Target, a type II toxin-antitoxin system RelE/ParE family toxin from Nocardia: MKYAFEFRPAARRSLRAMPQADAIGLLNALTTLGDDPYAVNPAVKPLTGYAGLYRIRYGNYRAVYRVDDGRLVILVVHAGHRREIYRSL

Starting nanobody, numbered sequentially along its chain: DVQLVESGGGLVQPGGSLRLSCAASGRTSDIYVMGWFRQAPGKEREFIGAINWISGLTYYAVSEKGRFTISRDNSKNTLYLQMNSLRPEDTAVYYCAASTDIKISPNRADYTYWGQGTLVTVSS

Predicted structure:
């Protein structure tokens, strides 16, 4: 896997708080980014209003991430349910 | 990386007002949330409130009860805390903090960068 993953504290808390099957599914979706985070992926969209941030979906859940090409790291900034993830932005 | 410098602390009489400033510099493009914390002698560092730098949305801890106002000046990369009706129990070191998260959090562990603090003393 070309890129390593890092998780901010809020993202880790959200993953621990969601149902285990959904957390595993979202983590598996994230790993598909590991070889090329810029490859065409229908689960991925830019996060509106936040230059350089993307979101990936799995079921009713989303993860927001940034790609740091200098460090070869995908940094997961936030995660949560689709009803909640965009609230208060 | 990111440097935060607070200013404006000092000695003030009960009932008085004071405005704190926090100038941000360095790699600020990844900072989405800035906020204020304080630490009184012998107490834990306590969240006051924060602002989303993109949207301007603010959030305040319930305990401050509307006496404090957070604002920003994007052209100066500066965060402000306006404190009114000051009481002796507001005496504390006030800290500016910045987060790379896109959502406001009251948890100090979610803030990556911290200023040195500025002392506010409220005493007659």

All structures and binding effects described here come from computation rather than measurement.

## Positions 32 and 102

Is Tyr32→Phe + Ile102→Val affinity-enhancing, affinity-reducing or neutral?

It is predicted to reduce affinity, so the starting nanobody remains the parent sequence. Tyr32 in CDR1 rests against the target's Tyr50 and Leu53, while Ile102 in CDR3 sits among target Tyr50, Val64, His78 and Leu89. The candidate loses a hydroxyl and a methyl group together, so their effects cannot be separated.

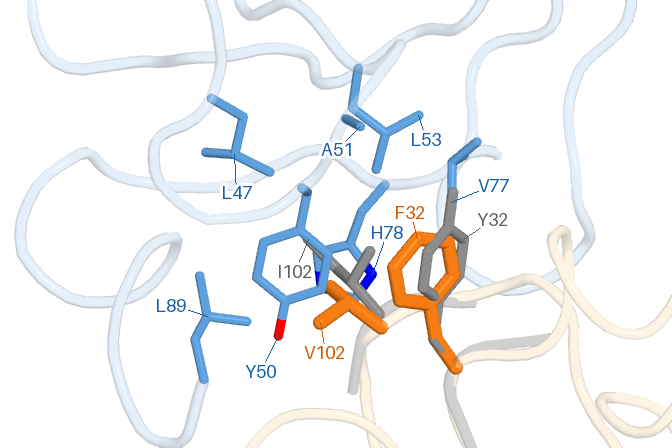
Tyr32→Phe + Ile102→Val is overlaid on the parent pose near target Tyr50, Leu53 and His78, with old side chains gray, new ones orange and target residues blue. In every panel, a dashed line is a polar contact in that particular model; the text counts only contacts that most of the models share.

## Position 105

Does Ser105→Glu show enhanced affinity over the parent sequence?

No, predicted affinity is diminished. Ser105 in CDR3 only grazes the target's Arg13. Glutamate could in principle pair with that arginine, but the candidate cannot be placed reliably, and the contacts leave the loss unexplained.

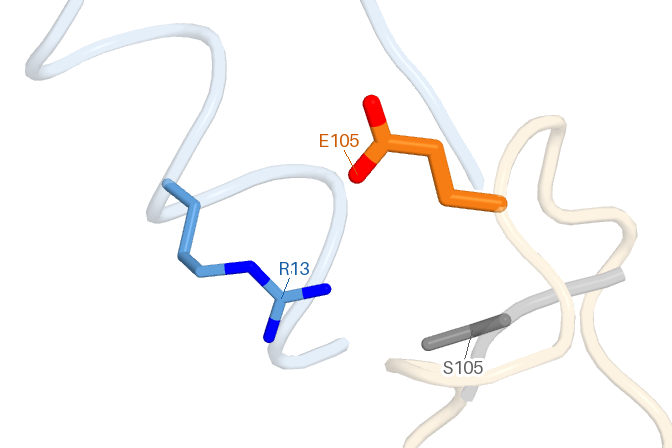
Ser105→Glu is overlaid on the parent pose beside target Arg13.

## Positions 54 and 103

How does Ile54→Trp + Lys103→Tyr bind compared with the parent sequence?

It is modelled to bind more weakly. Ile54 in CDR2 leans on target Tyr50. Lys103 in CDR3 lies along target His78, Ile85 and Leu89 and hydrogen-bonds to the target backbone at Glu84, Ile85 and Arg87. Tyrosine probably cannot reproduce those bonds, though the bulky tryptophan may also contribute.

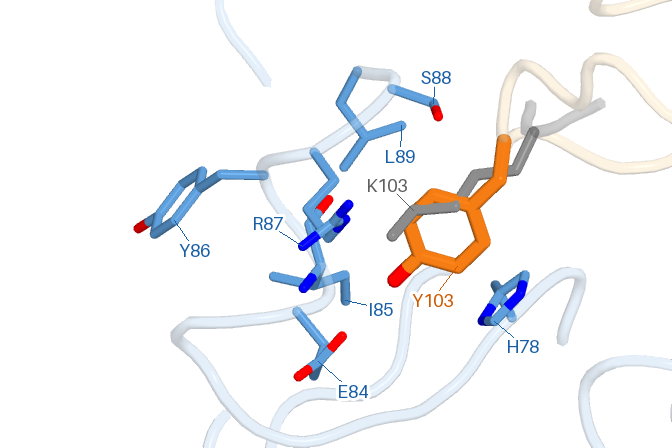
Lys103→Tyr is shown with target His78 and Glu84 through Leu89.

## Position 30

Should Asp30→Asn go into the affinity-maturation round?

No; this candidate is predicted to undermine binding. Asp30 in CDR1 forms a salt bridge with target Arg66. Asparagine has a similar shape but no charge, which may weaken the attraction.

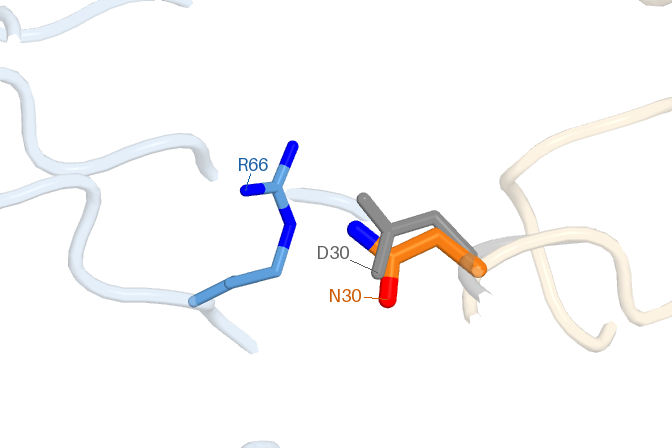
Asp30→Asn is overlaid on the parent pose beside target Arg66.

## Position 52

Does Asn52→Trp raise affinity, lower it or leave it unchanged?

It lowers the computed affinity. Asn52 in CDR2 hydrogen-bonds to target Tyr50. A large indole in place of the small amide probably loses that bond or crowds the site.

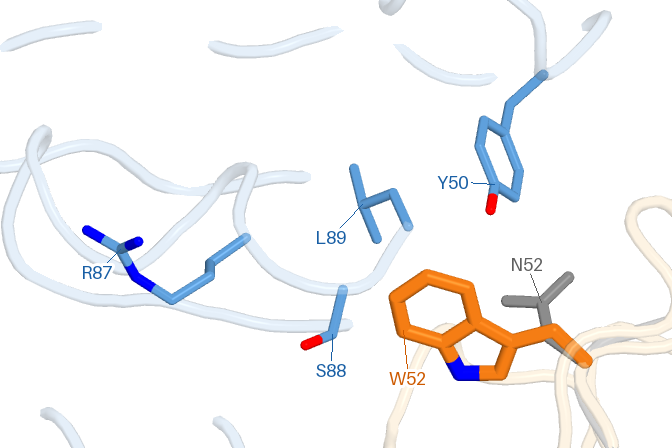
Asn52→Trp is overlaid on the parent pose near target Tyr50 and Ser88.

## Position 32

Does Tyr32→Met improve on the affinity of the parent sequence?

No, affinity is expected to fall. Methionine is hydrophobic but flexible, and may be a poor substitute for the flat ring lying against target Tyr50 and Leu53. Its own contacts are uncertain.

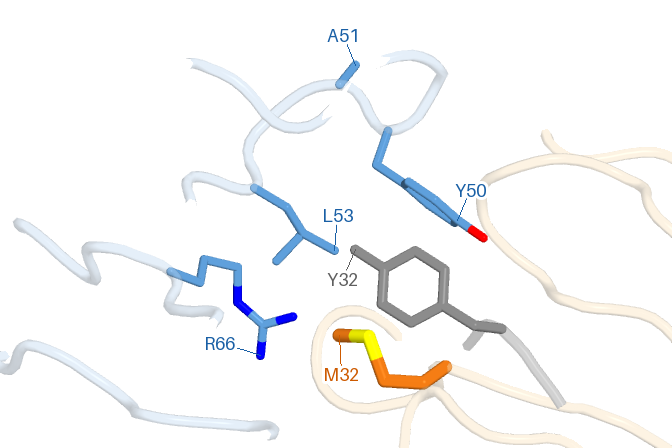
Tyr32→Met is shown with target Tyr50, Ala51, Leu53 and Arg66.

## Position 110

How does binding by Asp110→Pro compare with the parent sequence?

It is predicted to be weaker. Asp110 in CDR3 makes a salt bridge with target Arg13. Proline removes the charge and restricts the loop's backbone, and either could account for the decline.

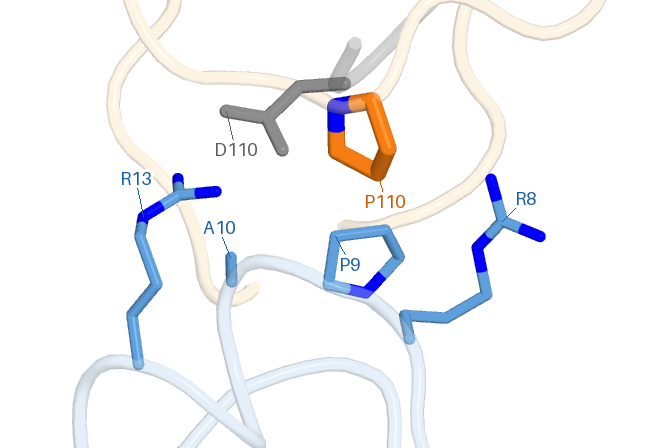
Asp110→Pro is overlaid on the parent pose near target Arg8 and Arg13.

## Positions 103 and 107

Should Lys103→Arg + Asn107→Arg be carried into affinity maturation?

No; the pair weakens modelled binding. Arginine keeps Lys103's charge, but its broad tip may fit the target backbone less well. Asn107, also in CDR3, only brushes target Arg13. This candidate alone cannot show which mutation is responsible.

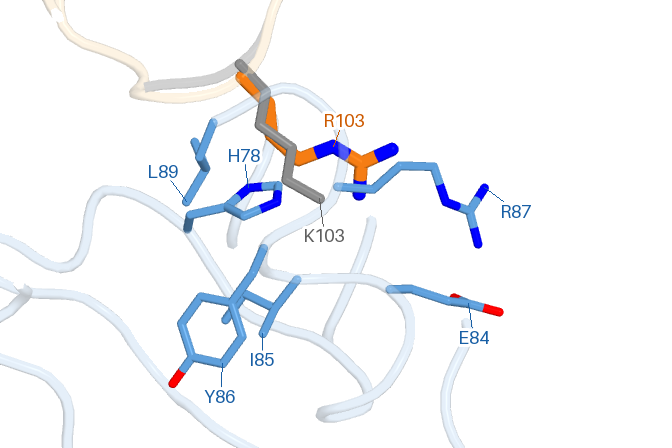
Lys103→Arg is shown with target His78, Glu84, Ile85 and Arg87.

## Position 101

Is Asp101→Asn favorable, unfavorable or neutral for affinity?

It is computed to be unfavorable. Asp101 in CDR3 touches and hydrogen-bonds to target His78. Asparagine can also form hydrogen bonds, so the loss suggests that negative charge matters here.

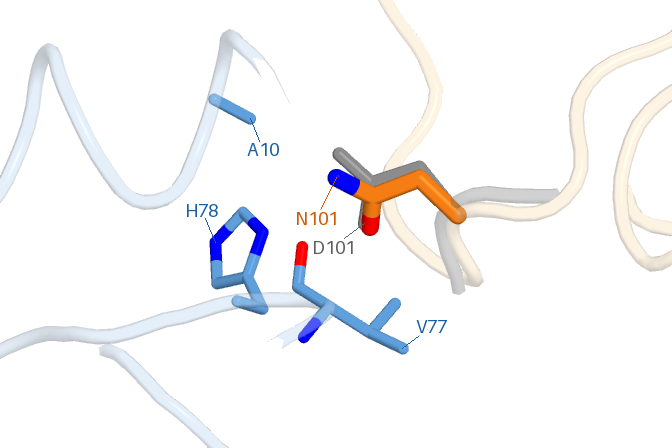
Asp101→Asn is overlaid on the parent pose near target Ala10, Val77 and His78.

## Position 102

Does Ile102→Val alone show higher affinity than the parent sequence?

No, its predicted affinity is lower. The shorter valine probably fills less of the largely hydrophobic pocket formed by target Tyr50, Val64, His78 and Leu89. This could explain the first candidate's loss too, leaving the effect of Tyr32→Phe unknown.

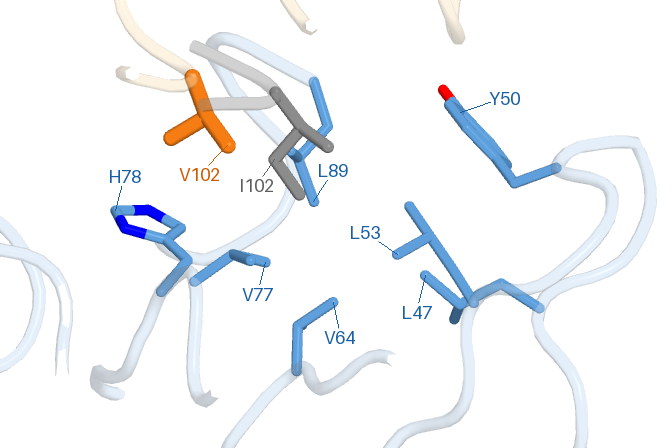
Ile102→Val is shown among target Tyr50, Val64, His78 and Leu89.

## Position 55

How tightly does Ser55→Asp bind relative to the parent sequence?

It is expected to bind less tightly. Ser55 in CDR2 makes only glancing contact with target Leu89. A charge beside that nonpolar side chain may be costly, though no dependable structure supports this explanation.

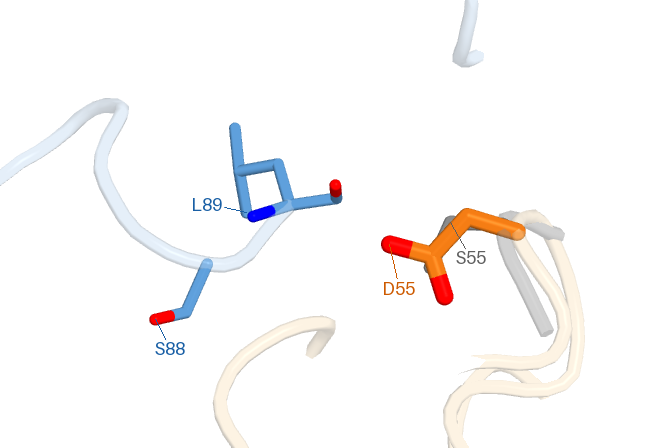
Ser55→Asp is overlaid on the parent pose beside target Ser88 and Leu89.

## Positions 30 and 100

Should Asp30→Asn + Thr100→Ala go into the affinity-maturation round?

Yes; it is predicted to boost binding and becomes the parent sequence. Asn30 rests against target Arg66, with a hydrogen bond replacing the salt bridge. In CDR3, Ala100 gives up threonine's hydrogen bond to target Arg8 and just reaches target Val77.

Meanwhile, the nanobody's Asp101 trades its hydrogen bond to target His78 for a salt bridge with target Arg8, and its Lys103 loses packing against target Ile85. Since Asp30→Asn alone fares worse, the gain seems to need Ala100, perhaps because it lets Asp101 reach the arginine. Whether Asn30 helps in this pairing is unresolved.

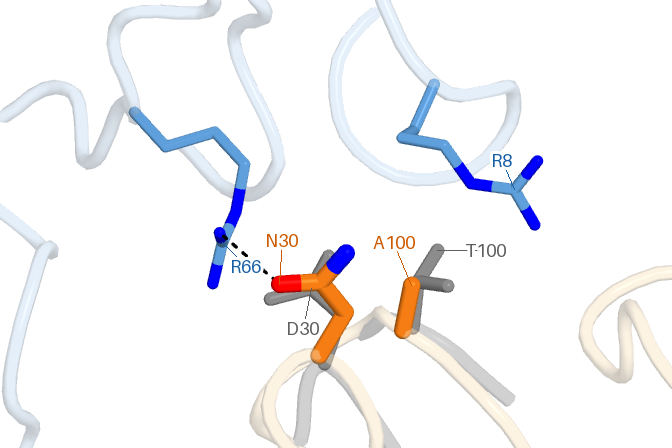
Asp30→Asn + Thr100→Ala is shown with target Arg8 and Arg66.

## Position 52 revisited

Is Asn52→Tyr affinity-enhancing, affinity-reducing or neutral?

It is predicted to reduce affinity sharply against the new parent sequence. Like tryptophan, tyrosine replaces the amide that bonds to target Tyr50 with a large ring. Together, these candidates suggest that the site suits a compact polar side chain.

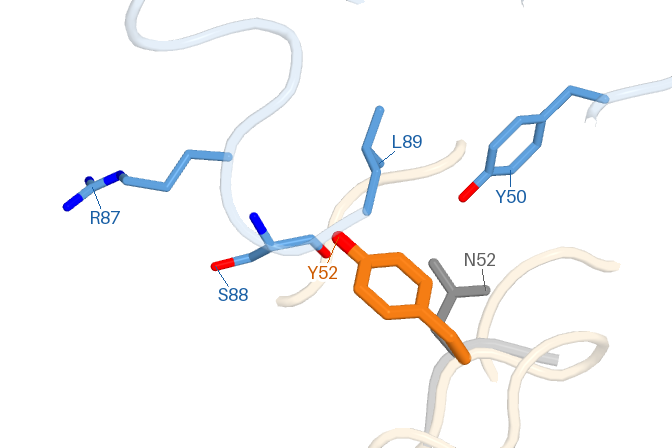
Asn52→Tyr is overlaid on the parent pose near target Tyr50 and Ser88.

## Position 110 revisited

Does Asp110→Gln show enhanced affinity over the parent sequence?

No, computed affinity is greatly diminished. Glutamine imposes none of proline's backbone restriction, yet it too cannot form the salt bridge with target Arg13. Lost charge is the likely common cause.

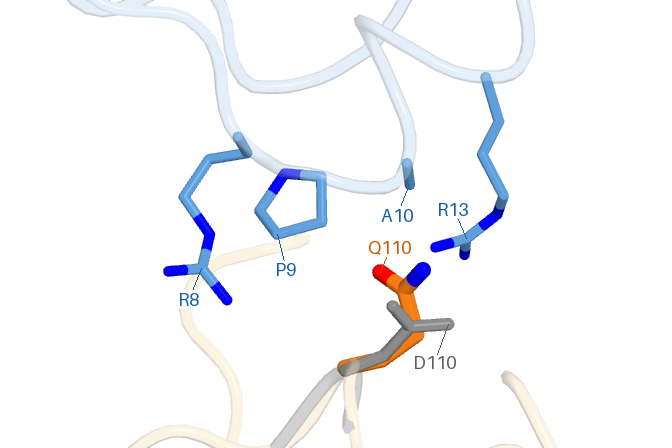
Asp110→Gln is overlaid on the parent pose near target Arg8 and Arg13.

## Position 103

How does Lys103→Gln bind compared with the parent sequence?

It is modelled to bind far more weakly. In this parent, Lys103 lies against target His78 and Leu89 and bonds to the target backbone at Glu84 and Arg87. Shorter, uncharged glutamine probably cannot match lysine's reach or its ammonium tip.

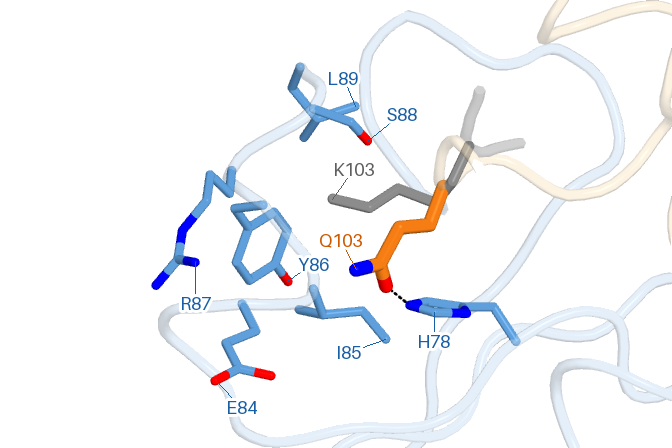
Lys103→Gln is shown with target His78 and Glu84 through Leu89.

## Position 102 revisited

Does Ile102→Arg belong in the affinity-maturation round?

No; it is expected to undermine binding severely. Arginine would bring extra length and a charge into the pocket lined by target Tyr50, Val64 and Leu89. Alongside the valine result, this suggests that both size and hydrophobicity matter.

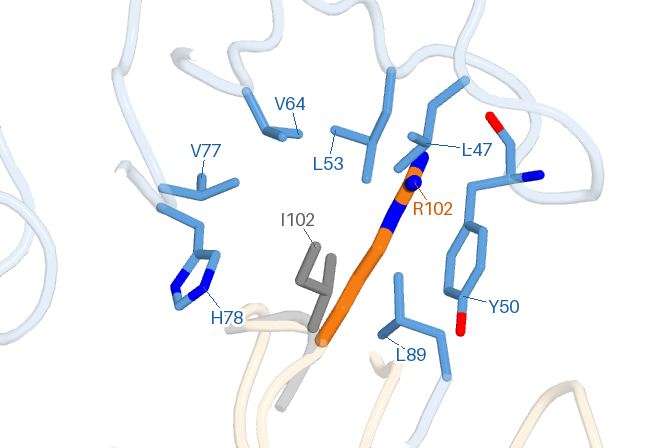
Ile102→Arg is overlaid on the parent pose among target Tyr50, Val64, His78 and Leu89.

## Position 112

Does Thr112→Asp raise affinity, lower it or leave it unchanged?

It raises predicted affinity and joins the parent sequence. Thr112 in CDR3 hydrogen-bonds to target Arg8, and aspartate turns that contact into a salt bridge, plausibly the source of the gain. The nanobody's Ala100 also settles against target Arg8, and its Lys103 regains a hydrogen bond to the backbone of target Ile85.

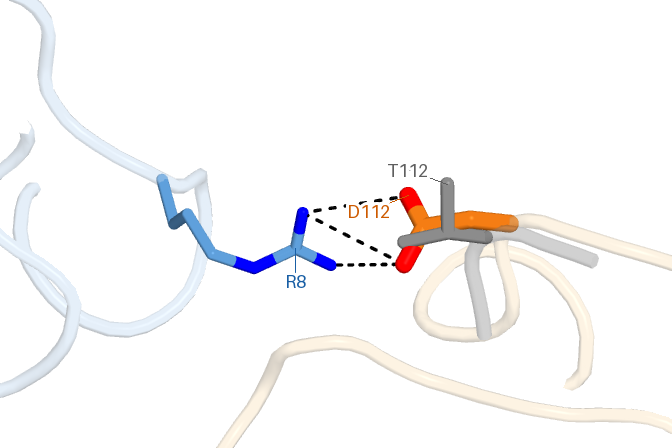
Thr112→Asp is shown with target Arg8.

## Position 107

Does Asn107→Arg show enhanced affinity over the parent sequence?

Yes, computed affinity is enhanced, and the mutation is kept. Asn107 has no consistent target contact in this parent, whereas Arg107 lies against target Arg13. The nanobody's Ile102 also gains contact with target Val77. Like charges repel, but arginines can stack, so the added packing may outweigh the repulsion. This points to Lys103→Arg as the liability in the earlier pair, although the parent sequence differs.

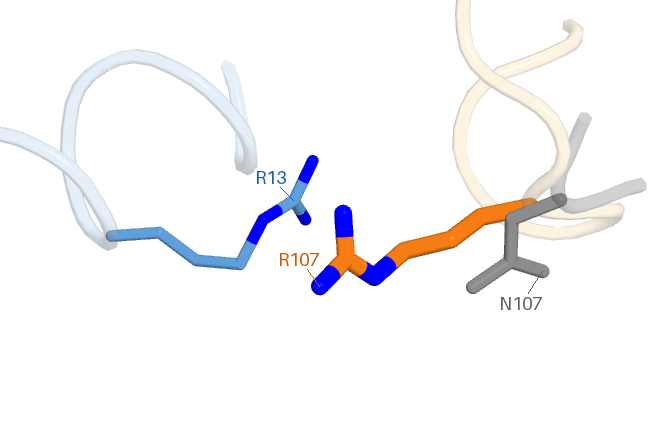
Asn107→Arg is shown with target Arg13.

## What the target wants

Which candidate ranks highest overall?

The one carrying Asp30→Asn + Thr100→Ala + Asn107→Arg + Thr112→Asp ranks far above the start in predicted binding, with moderate confidence in its modelled interface.

Its sequence is: DVQLVESGGGLVQPGGSLRLSCAASGRTSNIYVMGWFRQAPGKEREFIGAINWISGLTYYAVSEKGRFTISRDNSKNTLYLQMNSLRPEDTAVYYCAASADIKISPRRADYDYWGQGTLVTVSS

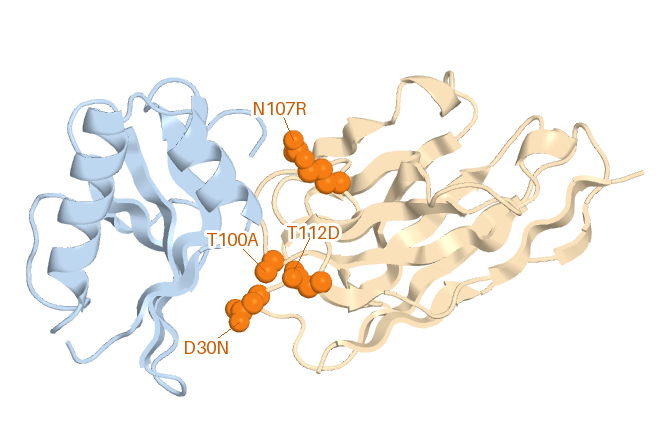
The whole complex is shown with the target pale blue, the nanobody pale orange and the side chains that differ from the start as orange spheres.

What do the predictions favor in a binder?

They favor an interface carried mainly by CDR3, with isoleucine at 102 filling the hydrophobic pocket and lysine at 103 reaching the target backbone. Aspartates at 101 and 112 pair with target Arg8, and another at 110 pairs with target Arg13. A small alanine at 100 and an arginine at 107 add packing against those same arginines.

In the other loops, the predictions favor aromatic Tyr32 and compact, polar Asn52 around target Tyr50, which the nanobody's Ile54 also touches. Asn30 bonds to target Arg66, but is supported only alongside Ala100.

They disfavor large rings at nanobody position 52, methionine at 32, a shorter or charged side chain at 102, replacing Lys103, and neutralizing 101 or 110. Negative charge appears to need a well-placed partner, since adding it at the marginal positions 55 and 105 lowers predicted binding.